The target is the archaeal CRISPR system Cms protein Csm2.

Target sequence: MDRRNIVEKIKKDLPDILAGDSKKLVEDAEDLGELLGKEKREGGTGMTTSQIRNIFSEVKKMEFDKYKIELLRPKLAYTAGRHREVLPLQEVLDEAIKEIDDDEGKFDRFKDFFEAIVAYHRKWGKD

Starting minibinder: SEIYEKIRELIRELAEFIYERLKDNPDFSKEELKEIEKEFDKIDSLIQEAFASSIEISPSFYKFLMEIDKLYQKAKKQ

Predicted complex (target, then binder):
């Protein structure tokens, strides 16, 4: 499955993932983690372990606050503009944030999803 | 603790440097590229610090940063 197909599939799954579909959460986190962590010549984007953990550490500390969660979107857009290897993560997270809206349960599962992505990325990523 | 104002000033200084430099010559020297990347790194670090301190950064700052970066990236490719 190419990069575009992986991202588009995950974006379609996000409503189910954030509603609590643990199978889709794990399967899609594995696919995205691999895409981000693999080197460019292996079909990935080469996002480093430091890059993904720096972003996740900010999100992990967040409490549910619709306004602050929404402000992640321009920050992520700026980051992906500076570092193109982040772009598939930014696209997925941007869509996920829209799906959270004002639902604290969806925010909790968003953090679970992101944590799973980080975990699977470690299998491939370099620093 | 004027993280917001410090970010604003660094953005302004970076924009002025890039715009002034592009008026005279579209090519950046290797030294200039290093300096520009260092200024972006400073801004990025302050943004992360602001977030950790619950200081909100306006979406307009990110928009302006992305415009400056776009101009810089275009000039850098030459």
């Amino acid at each position: 499955m190419d990069r575009r197909n992986i991202v588009e599939k995950i974006k379609k799954d996000l409503p189910d993932i954030l509603a609590g579909d643990s199978k889709k959460l794990v399967e899609d986190a594995e696919d995205l983690g691999e895409l981000l962590g693999k080197e460019k010549r292996e079909g990935g984007t080469g996002m480093t372990t430091s890059q993904i953990r720096n972003i996740f550490s900010e999100v992990k500390k967040m409490e549910f606050d619709k306004y602050k969660i929404e402000l992640l979107r321009p920050k992520l857009a700026y980051t992906a503009g500076r570092h193109r290897e982040v772009l598939p993560l930014q696209e997925v997270l941007d869509e996920a944030i829209k799906e959270i809206d004002d639902d604290e349960g969806k925010f909790d599962r968003f953090k679970d999803f992101f944590e799973a992505i980080v975990a699977y990325h470690r299998k491939w990523g370099k620093d | 603790s004027e993280i917001y104002e410090k970010i604003r000033e660094l953005i302004r200084e970076l924009a002025e440097f890039i715009y002034e430099r592009l008026k005279d010559n579209p090519d950046f020297s290797k030294e200039e590229l290093k300096e520009i990347e260092k200024e972006f790194d400073k801004i990025d670090s302050l943004i992360q610090e602001a977030f950790a301190s619950s200081i909100e950064i306006s979406p307009s700052f990110y928009k302006f940063l992305m415009e400056i970066d776009k101009l810089y990236q275009k000039a850098k490719k030459q």

Nothing here is measured in an experiment; the structures and all effects on binding are computed predictions.

The first candidate is Gln48Asn+Leu65Phe. Gln48, in the binder's second helix, grazes target Glu58, while Leu65, in the third helix, rests against target Tyr78. Computationally, the binder carrying this pair binds far less favorably than the starting design. It has no reliable placement on the target, so there are no new contacts to read. A rigid phenyl ring may fit poorly beside Tyr78, but either change could be responsible.

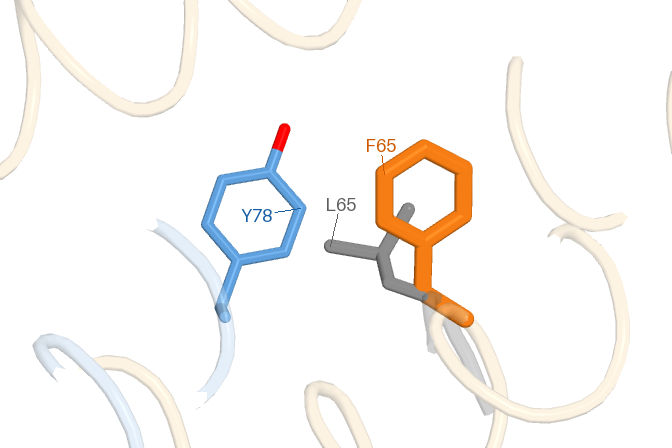
Leu65Phe beside target Tyr78, with the old side chain gray, the new one orange and the target's residues blue, as in all close-ups. Throughout, dashed lines are the polar contacts of just the one model drawn; the text follows the consensus of the predictions, so the two can differ.

Phe40Met+Phe51Leu replaces two rings in the second helix, Phe40 lying against target Arg82 and Phe51 against target Glu58. The variant shows reduced predicted binding, and its position on the target is uncertain. Both replacements are still hydrophobic, which suggests that at least one site benefits from the broad, flat face of a ring.

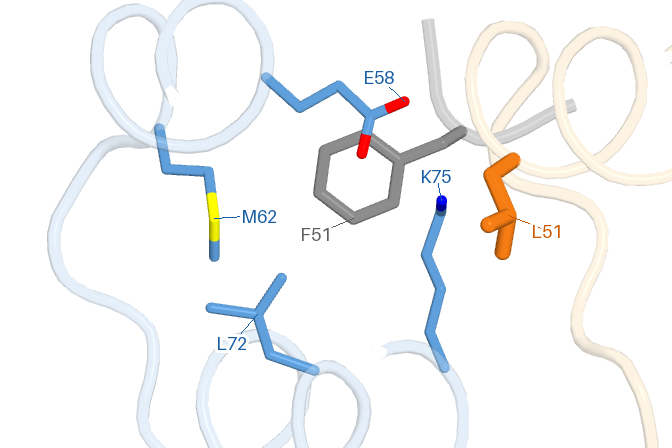
Phe51Leu overlaid on the earlier design's pose, with target Glu58, Met62, Leu72 and Lys75.

Glu56Ile+Ile57Val alters the loop between the binder's second and third helices. Glu56 sits against target Tyr67 and Leu71, and Ile57 only brushes Leu71. The double substitution enhances predicted affinity and becomes the best design so far. Ile56 meets the same two target residues, and Val57 stays peripheral. A nonpolar side chain probably suits a tyrosine and a leucine better than a carboxylate, which is costly to shield from water, though the two changes are not tested apart.

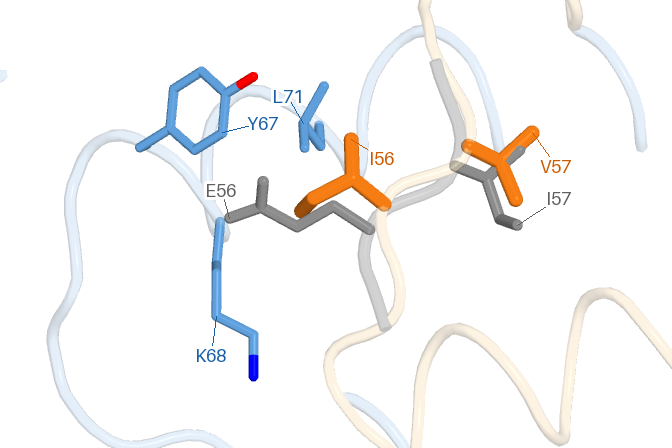
Glu56Ile+Ile57Val near target Tyr67, Lys68 and Leu71.

In Gln48Met+Phe51Ser, the binder gives up a glutamine that skims target Glu58 and a ring that now lies among target Met62, Leu72 and Lys75. This form is predicted to grip the target much less tightly, and no dependable complex emerges. Serine is small and polar, so it would likely leave that largely nonpolar patch uncovered. The methionine may add to the loss.

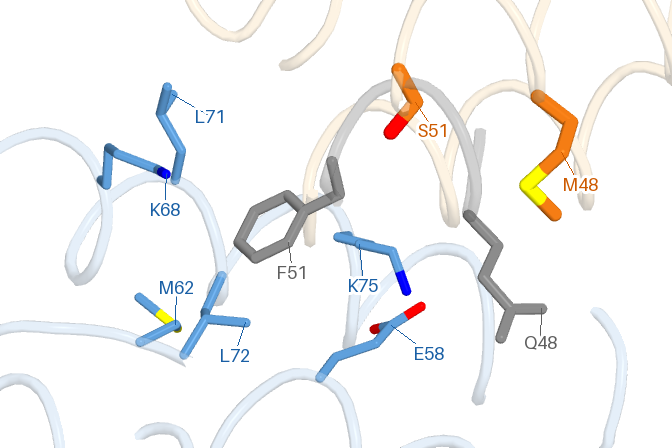
Gln48Met+Phe51Ser overlaid on the earlier design's pose, near target Glu58, Met62, Leu72 and Lys75.

Glu37Asp+Leu65Ile shortens a second-helix acid that forms a salt bridge with target Arg82 and reshapes the leucine on target Tyr78. Bearing these substitutions, the binder is expected to bind far less strongly. Its bound arrangement is unresolved. Although both changes look conservative, aspartate may fall short of the arginine, and isoleucine branches closer to the backbone, which could disturb either the helix or its fit against the ring.

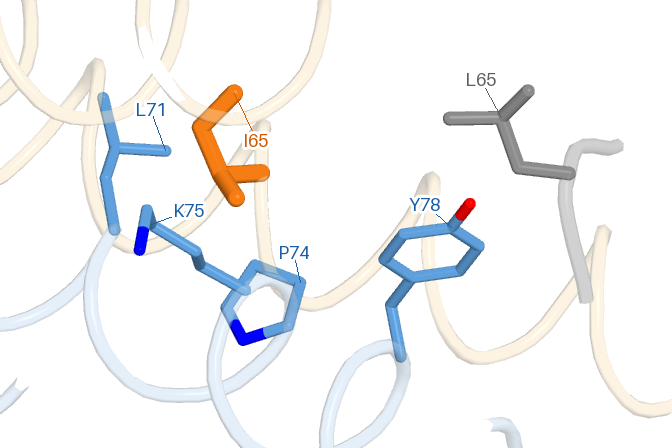
Leu65Ile overlaid on the earlier design's pose, with target Leu71, Pro74, Lys75 and Tyr78.

Asp44Lys+Tyr62Asp changes a residue in each of the binder's contacting helices. Asp44 lies against target Tyr78, hydrogen-bonds to it and forms a salt bridge with target Arg82, while Tyr62 covers target Pro74, Lys75 and Tyr78. Predicted binding after these changes is far worse than that of the best design so far, with no trustworthy geometry. Lysine would put a positive charge near the arginine, and aspartate would remove a broad packing surface. Either could explain the result.

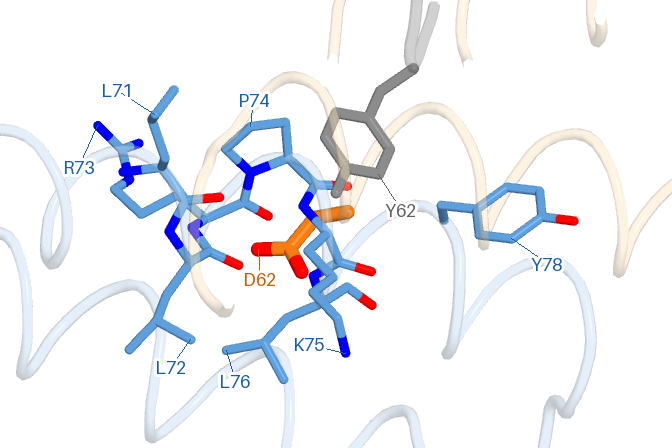
Tyr62Asp overlaid on the earlier design's pose, near target Pro74, Lys75 and Tyr78.

Asp69Asn is a single change in the binder's third helix. Asp69 leans on target Arg82, though without the salt bridge it makes in the starting design. Computationally, the binder carrying Asp69Asn compares favorably with the best design so far, and the change is kept. Asn69 stays against Arg82 and adds a hydrogen bond to the backbone of target Gly81. An amide can donate a hydrogen bond where a carboxylate cannot, which plausibly explains the gain. Elsewhere, binder Ile56 picks up target Lys68, and binder Ile47 loses its packing against target Tyr78.

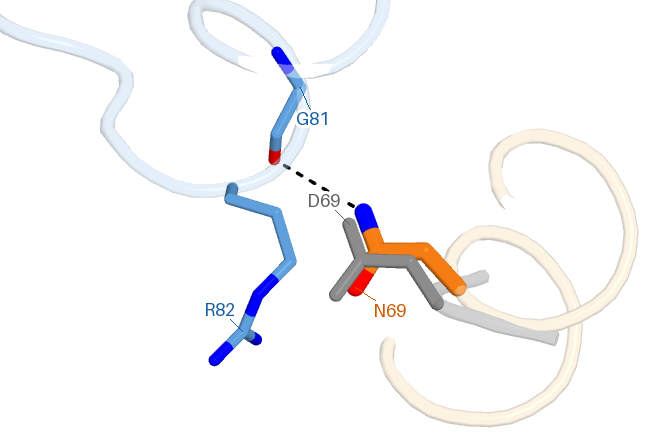
Asp69Asn beside target Gly81 and Arg82.

Pro59Trp+Asn69Trp replaces that asparagine, with its hold on target Gly81 and Arg82, and a proline early in the third helix that touches target Leu71. The variant shows greatly reduced predicted binding and cannot be placed with confidence. Tryptophan is unlikely to reproduce the small amide's hydrogen bond, and either bulky ring may crowd the interface.

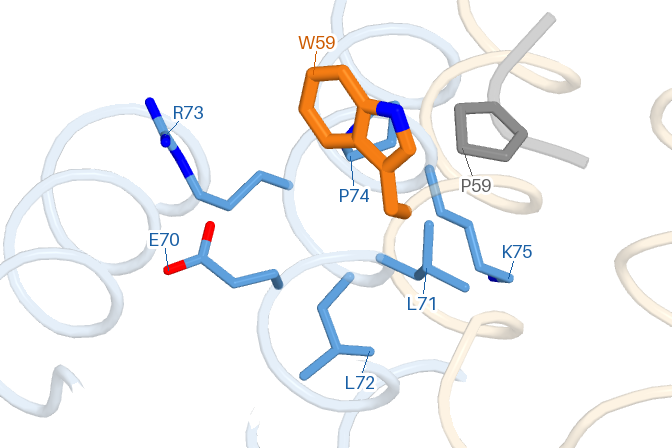
Pro59Trp overlaid on the earlier design's pose, near target Glu70, Leu71 and Pro74.

Leu65Met changes only the binder's leucine on target Tyr78. The substitution reduces predicted affinity, so leucine stays. Met65 still reaches Tyr78, while binder Ile56 loses its contact with target Lys68. Methionine's flexible chain may cost more to hold in place. Together with the paired phenylalanine and isoleucine candidates, this suggests that leucine's particular shape matters beyond its hydrophobicity.

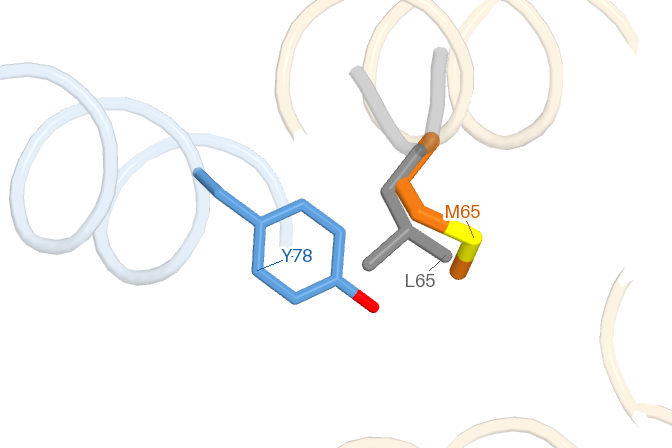
Leu65Met beside target Tyr78.

Glu37Ala+Phe40Ile+Phe51Tyr runs along the binder's second helix. Glu37 pairs with target Arg82, Phe40 contacts target Tyr78 and Arg82, and Phe51 sits among target Glu58, Met62, Leu72 and Lys75. This form is modelled to grip the target far less tightly, and its contacts cannot be established. Losing both an acid and a ring around Arg82 is a plausible cause, and the added hydroxyl at position 51 may also be hard to accommodate.

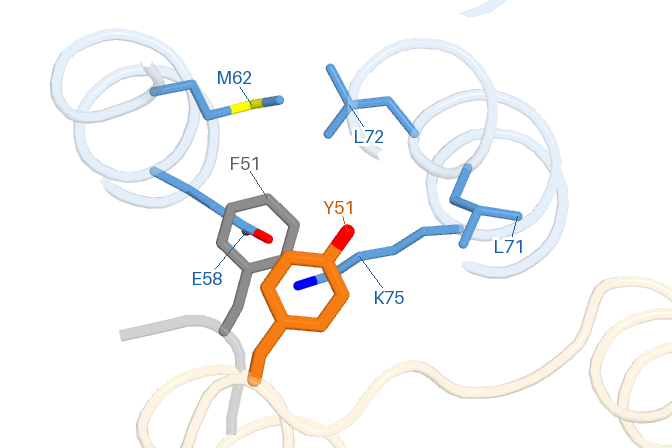
Phe51Tyr among target Glu58, Met62, Leu71, Leu72 and Lys75.

Asp44Leu+Ile47Gln+Ile56Phe replaces the binder's acid that engages target Tyr78 and Arg82, a second-helix isoleucine against target Lys75, and the loop isoleucine against target Tyr67 and Lys68. Bearing all three, the binder is predicted to bind much less strongly, with no settled orientation. Leucine can make neither of the aspartate's polar bonds, glutamine offers less nonpolar surface, and phenylalanine needs more room. Any of these might contribute.

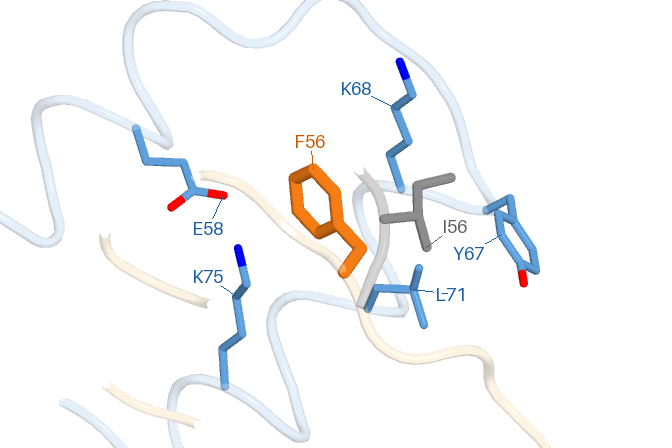
Ile56Phe near target Tyr67, Lys68 and Leu71.

Phe51Trp+Met66Ile enlarges the binder's ring that contacts target Glu58, Met62, Leu72 and Lys75, and replaces a third-helix methionine on target Ala77 and Tyr78. Predicted binding is better than that of the best design so far, and both changes carry forward. Trp51 keeps the phenylalanine's partners and also reaches target Leu71, while Ile66 keeps those of the methionine. The larger indole probably covers the patch more fully, although the less flexible isoleucine may share the credit.

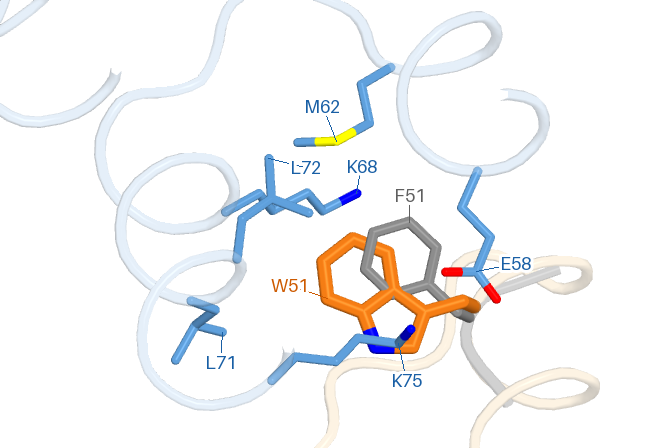
Phe51Trp among target Glu58, Met62, Leu71, Leu72 and Lys75.

Gln48His+Pro59Ile changes the binder's glutamine, now in light contact with target Asn54 and Glu58, and its proline on target Leu71. Computationally, this candidate binds far less favorably than the best design so far, and no credible bound structure results. The modest original contacts do not explain so large a loss. Every candidate that replaces Gln48 fares badly, but each also carries another change.

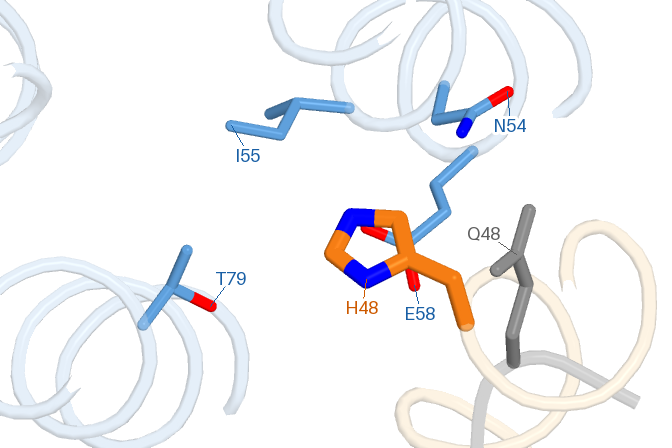
Gln48His near target Asn54, Ile55, Glu58 and Thr79.

Asp44Asn+Trp51Tyr neutralizes the binder's acid beside target Tyr78 and Arg82 and shrinks the ring spanning target Glu58, Met62, Leu71, Leu72 and Lys75. The variant shows reduced binding in the prediction. Asn44 retains the hydrogen bond to Tyr78 but loses the packing and the salt bridge. Tyr51 hydrogen-bonds to the backbone of Glu58 and lies against that residue and target Lys61, leaving the rest of the patch. The new hydrogen bond apparently does not make up for the lost charge pairing and nonpolar contact.

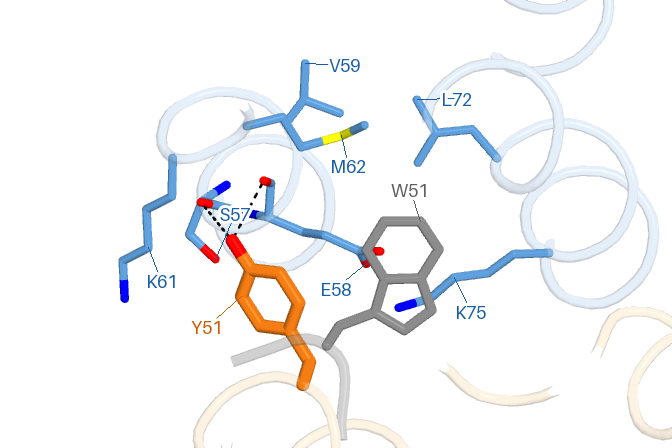
Trp51Tyr near target Glu58, Lys61, Met62, Leu72 and Lys75.

Leu22Asp+Ser54Asp puts acids at two binder loop positions, neither of which has a lasting contact with the target. The pair enhances predicted affinity and joins the best design so far. Asp54 forms a salt bridge with target Lys68, whereas Asp22 still finds no stable partner on the target. The added charge pair is the likelier explanation, though an indirect effect from position 22 cannot be excluded.

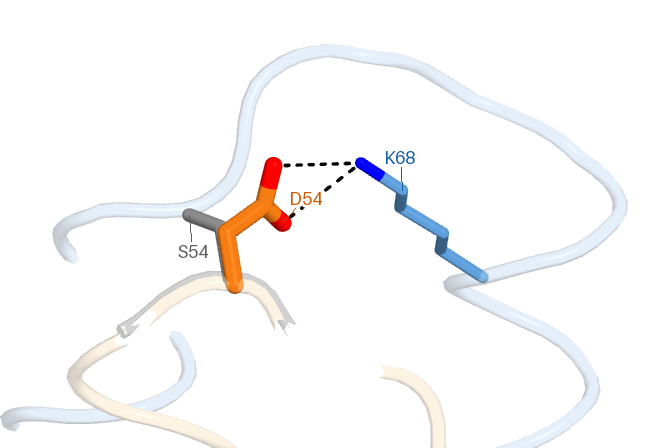
Ser54Asp beside target Lys68.

Ile56Met+Pro59Ala changes the binder's loop isoleucine, now against target Lys68 and Leu71, and the proline that also meets Leu71. This form is predicted to grip the target about as tightly, and it is not adopted. Met56 keeps both partners, while Ala59 only grazes Leu71. Position 56 seems to accept another aliphatic chain, and the proline's contact looks dispensable, unless the two effects cancel.

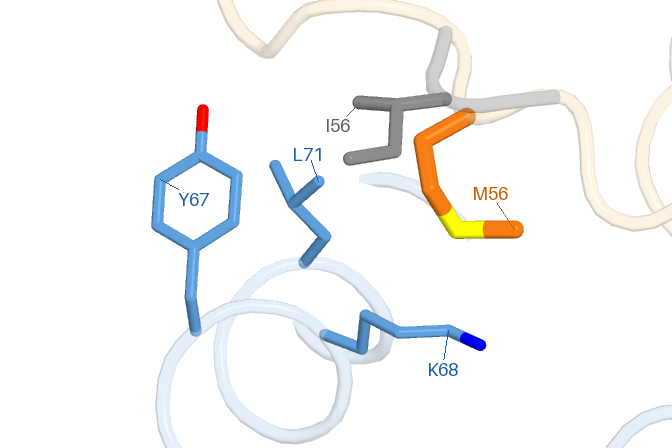
Ile56Met near target Tyr67, Lys68 and Leu71.

Lys34Glu+Pro59Lys+Phe64Thr replaces the binder's proline on target Leu71 along with two residues that make no consistent target contact, Lys34 in the second helix and Phe64 in the third. Bearing these substitutions, the binder is predicted to bind more strongly, and all three are kept. Lys59 just brushes target Leu71 and Pro74, and Glu34 and Thr64 gain no lasting partners. The contacts do not explain the improvement, which might come from the binder's own fold or charge distribution.

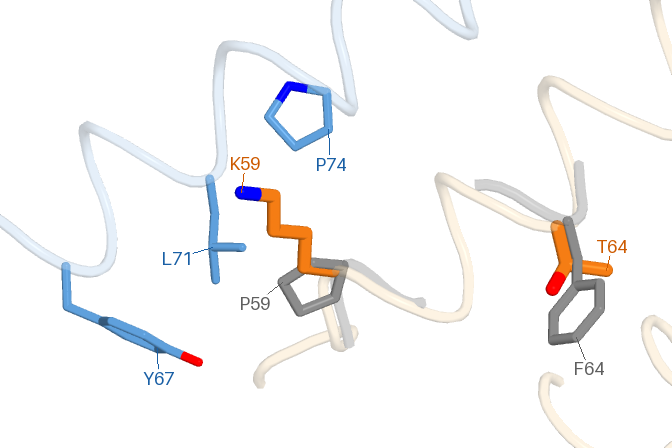
Pro59Lys+Phe64Thr with target Tyr67, Leu71 and Pro74.

That candidate is the best design overall, with a confidently modelled interface and far better predicted binding than the start. It carries Leu22Asp+Lys34Glu+Phe51Trp+Ser54Asp+Glu56Ile+Ile57Val+Pro59Lys+Phe64Thr+Met66Ile+Asp69Asn.

Final sequence: SEIYEKIRELIRELAEFIYERDKDNPDFSKEELEEIEKEFDKIDSLIQEAWASDIIVSKSFYKTLIEINKLYQKAKKQ

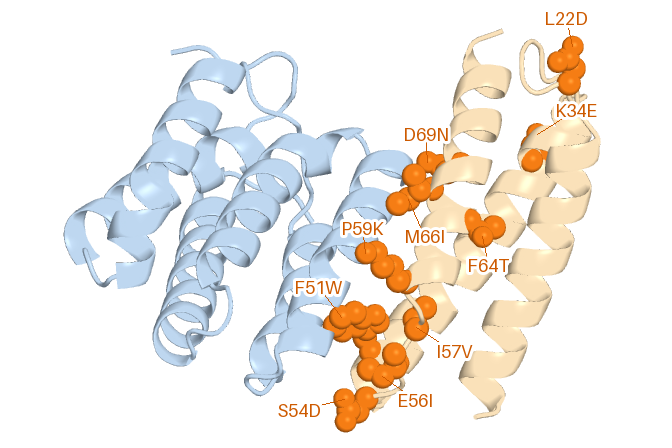
The whole final complex, with the target pale blue, the binder pale orange and side chains that differ from the start as orange spheres.

The predictions favor a binder that surrounds target Tyr78 and Arg82 with acids and closely fitted nonpolar side chains. Binder Glu37, Asp41 and Asp44 form salt bridges with the arginine, Asp44 also hydrogen-bonds to the tyrosine, and the ring of Phe40 lies against both. On the binder's third helix, the favored residues are leucine at 65 against Tyr78, an aliphatic chain at 66 over target Ala77 and Tyr78, and asparagine at 69 to reach the backbone of target Gly81. Only the preferences at 65 and 69 rest on single changes.

Across the rest of the site, they favor broad rings, with tryptophan at binder position 51 over target Glu58, Met62, Leu71, Leu72 and Lys75, and tyrosine at 62 over target Pro74 and Lys75. The backbone of binder Ala52 adds a hydrogen bond to target Lys61. In the binder's loop, an aliphatic residue at 56 lies against target Lys68 and Leu71, and an acid at 54 pairs with that lysine.

Mostly on the evidence of combined changes, the predictions disfavor shortening, neutralizing or reversing the acids at binder positions 37 and 44, giving up the rings at 40, 51 and 62, using tyrosine at 51, and replacing Gln48 or Leu65. Extra aromatic bulk appears useful at 51, but candidates that place it at 56, 59, 65 or 69 are all predicted to bind far worse.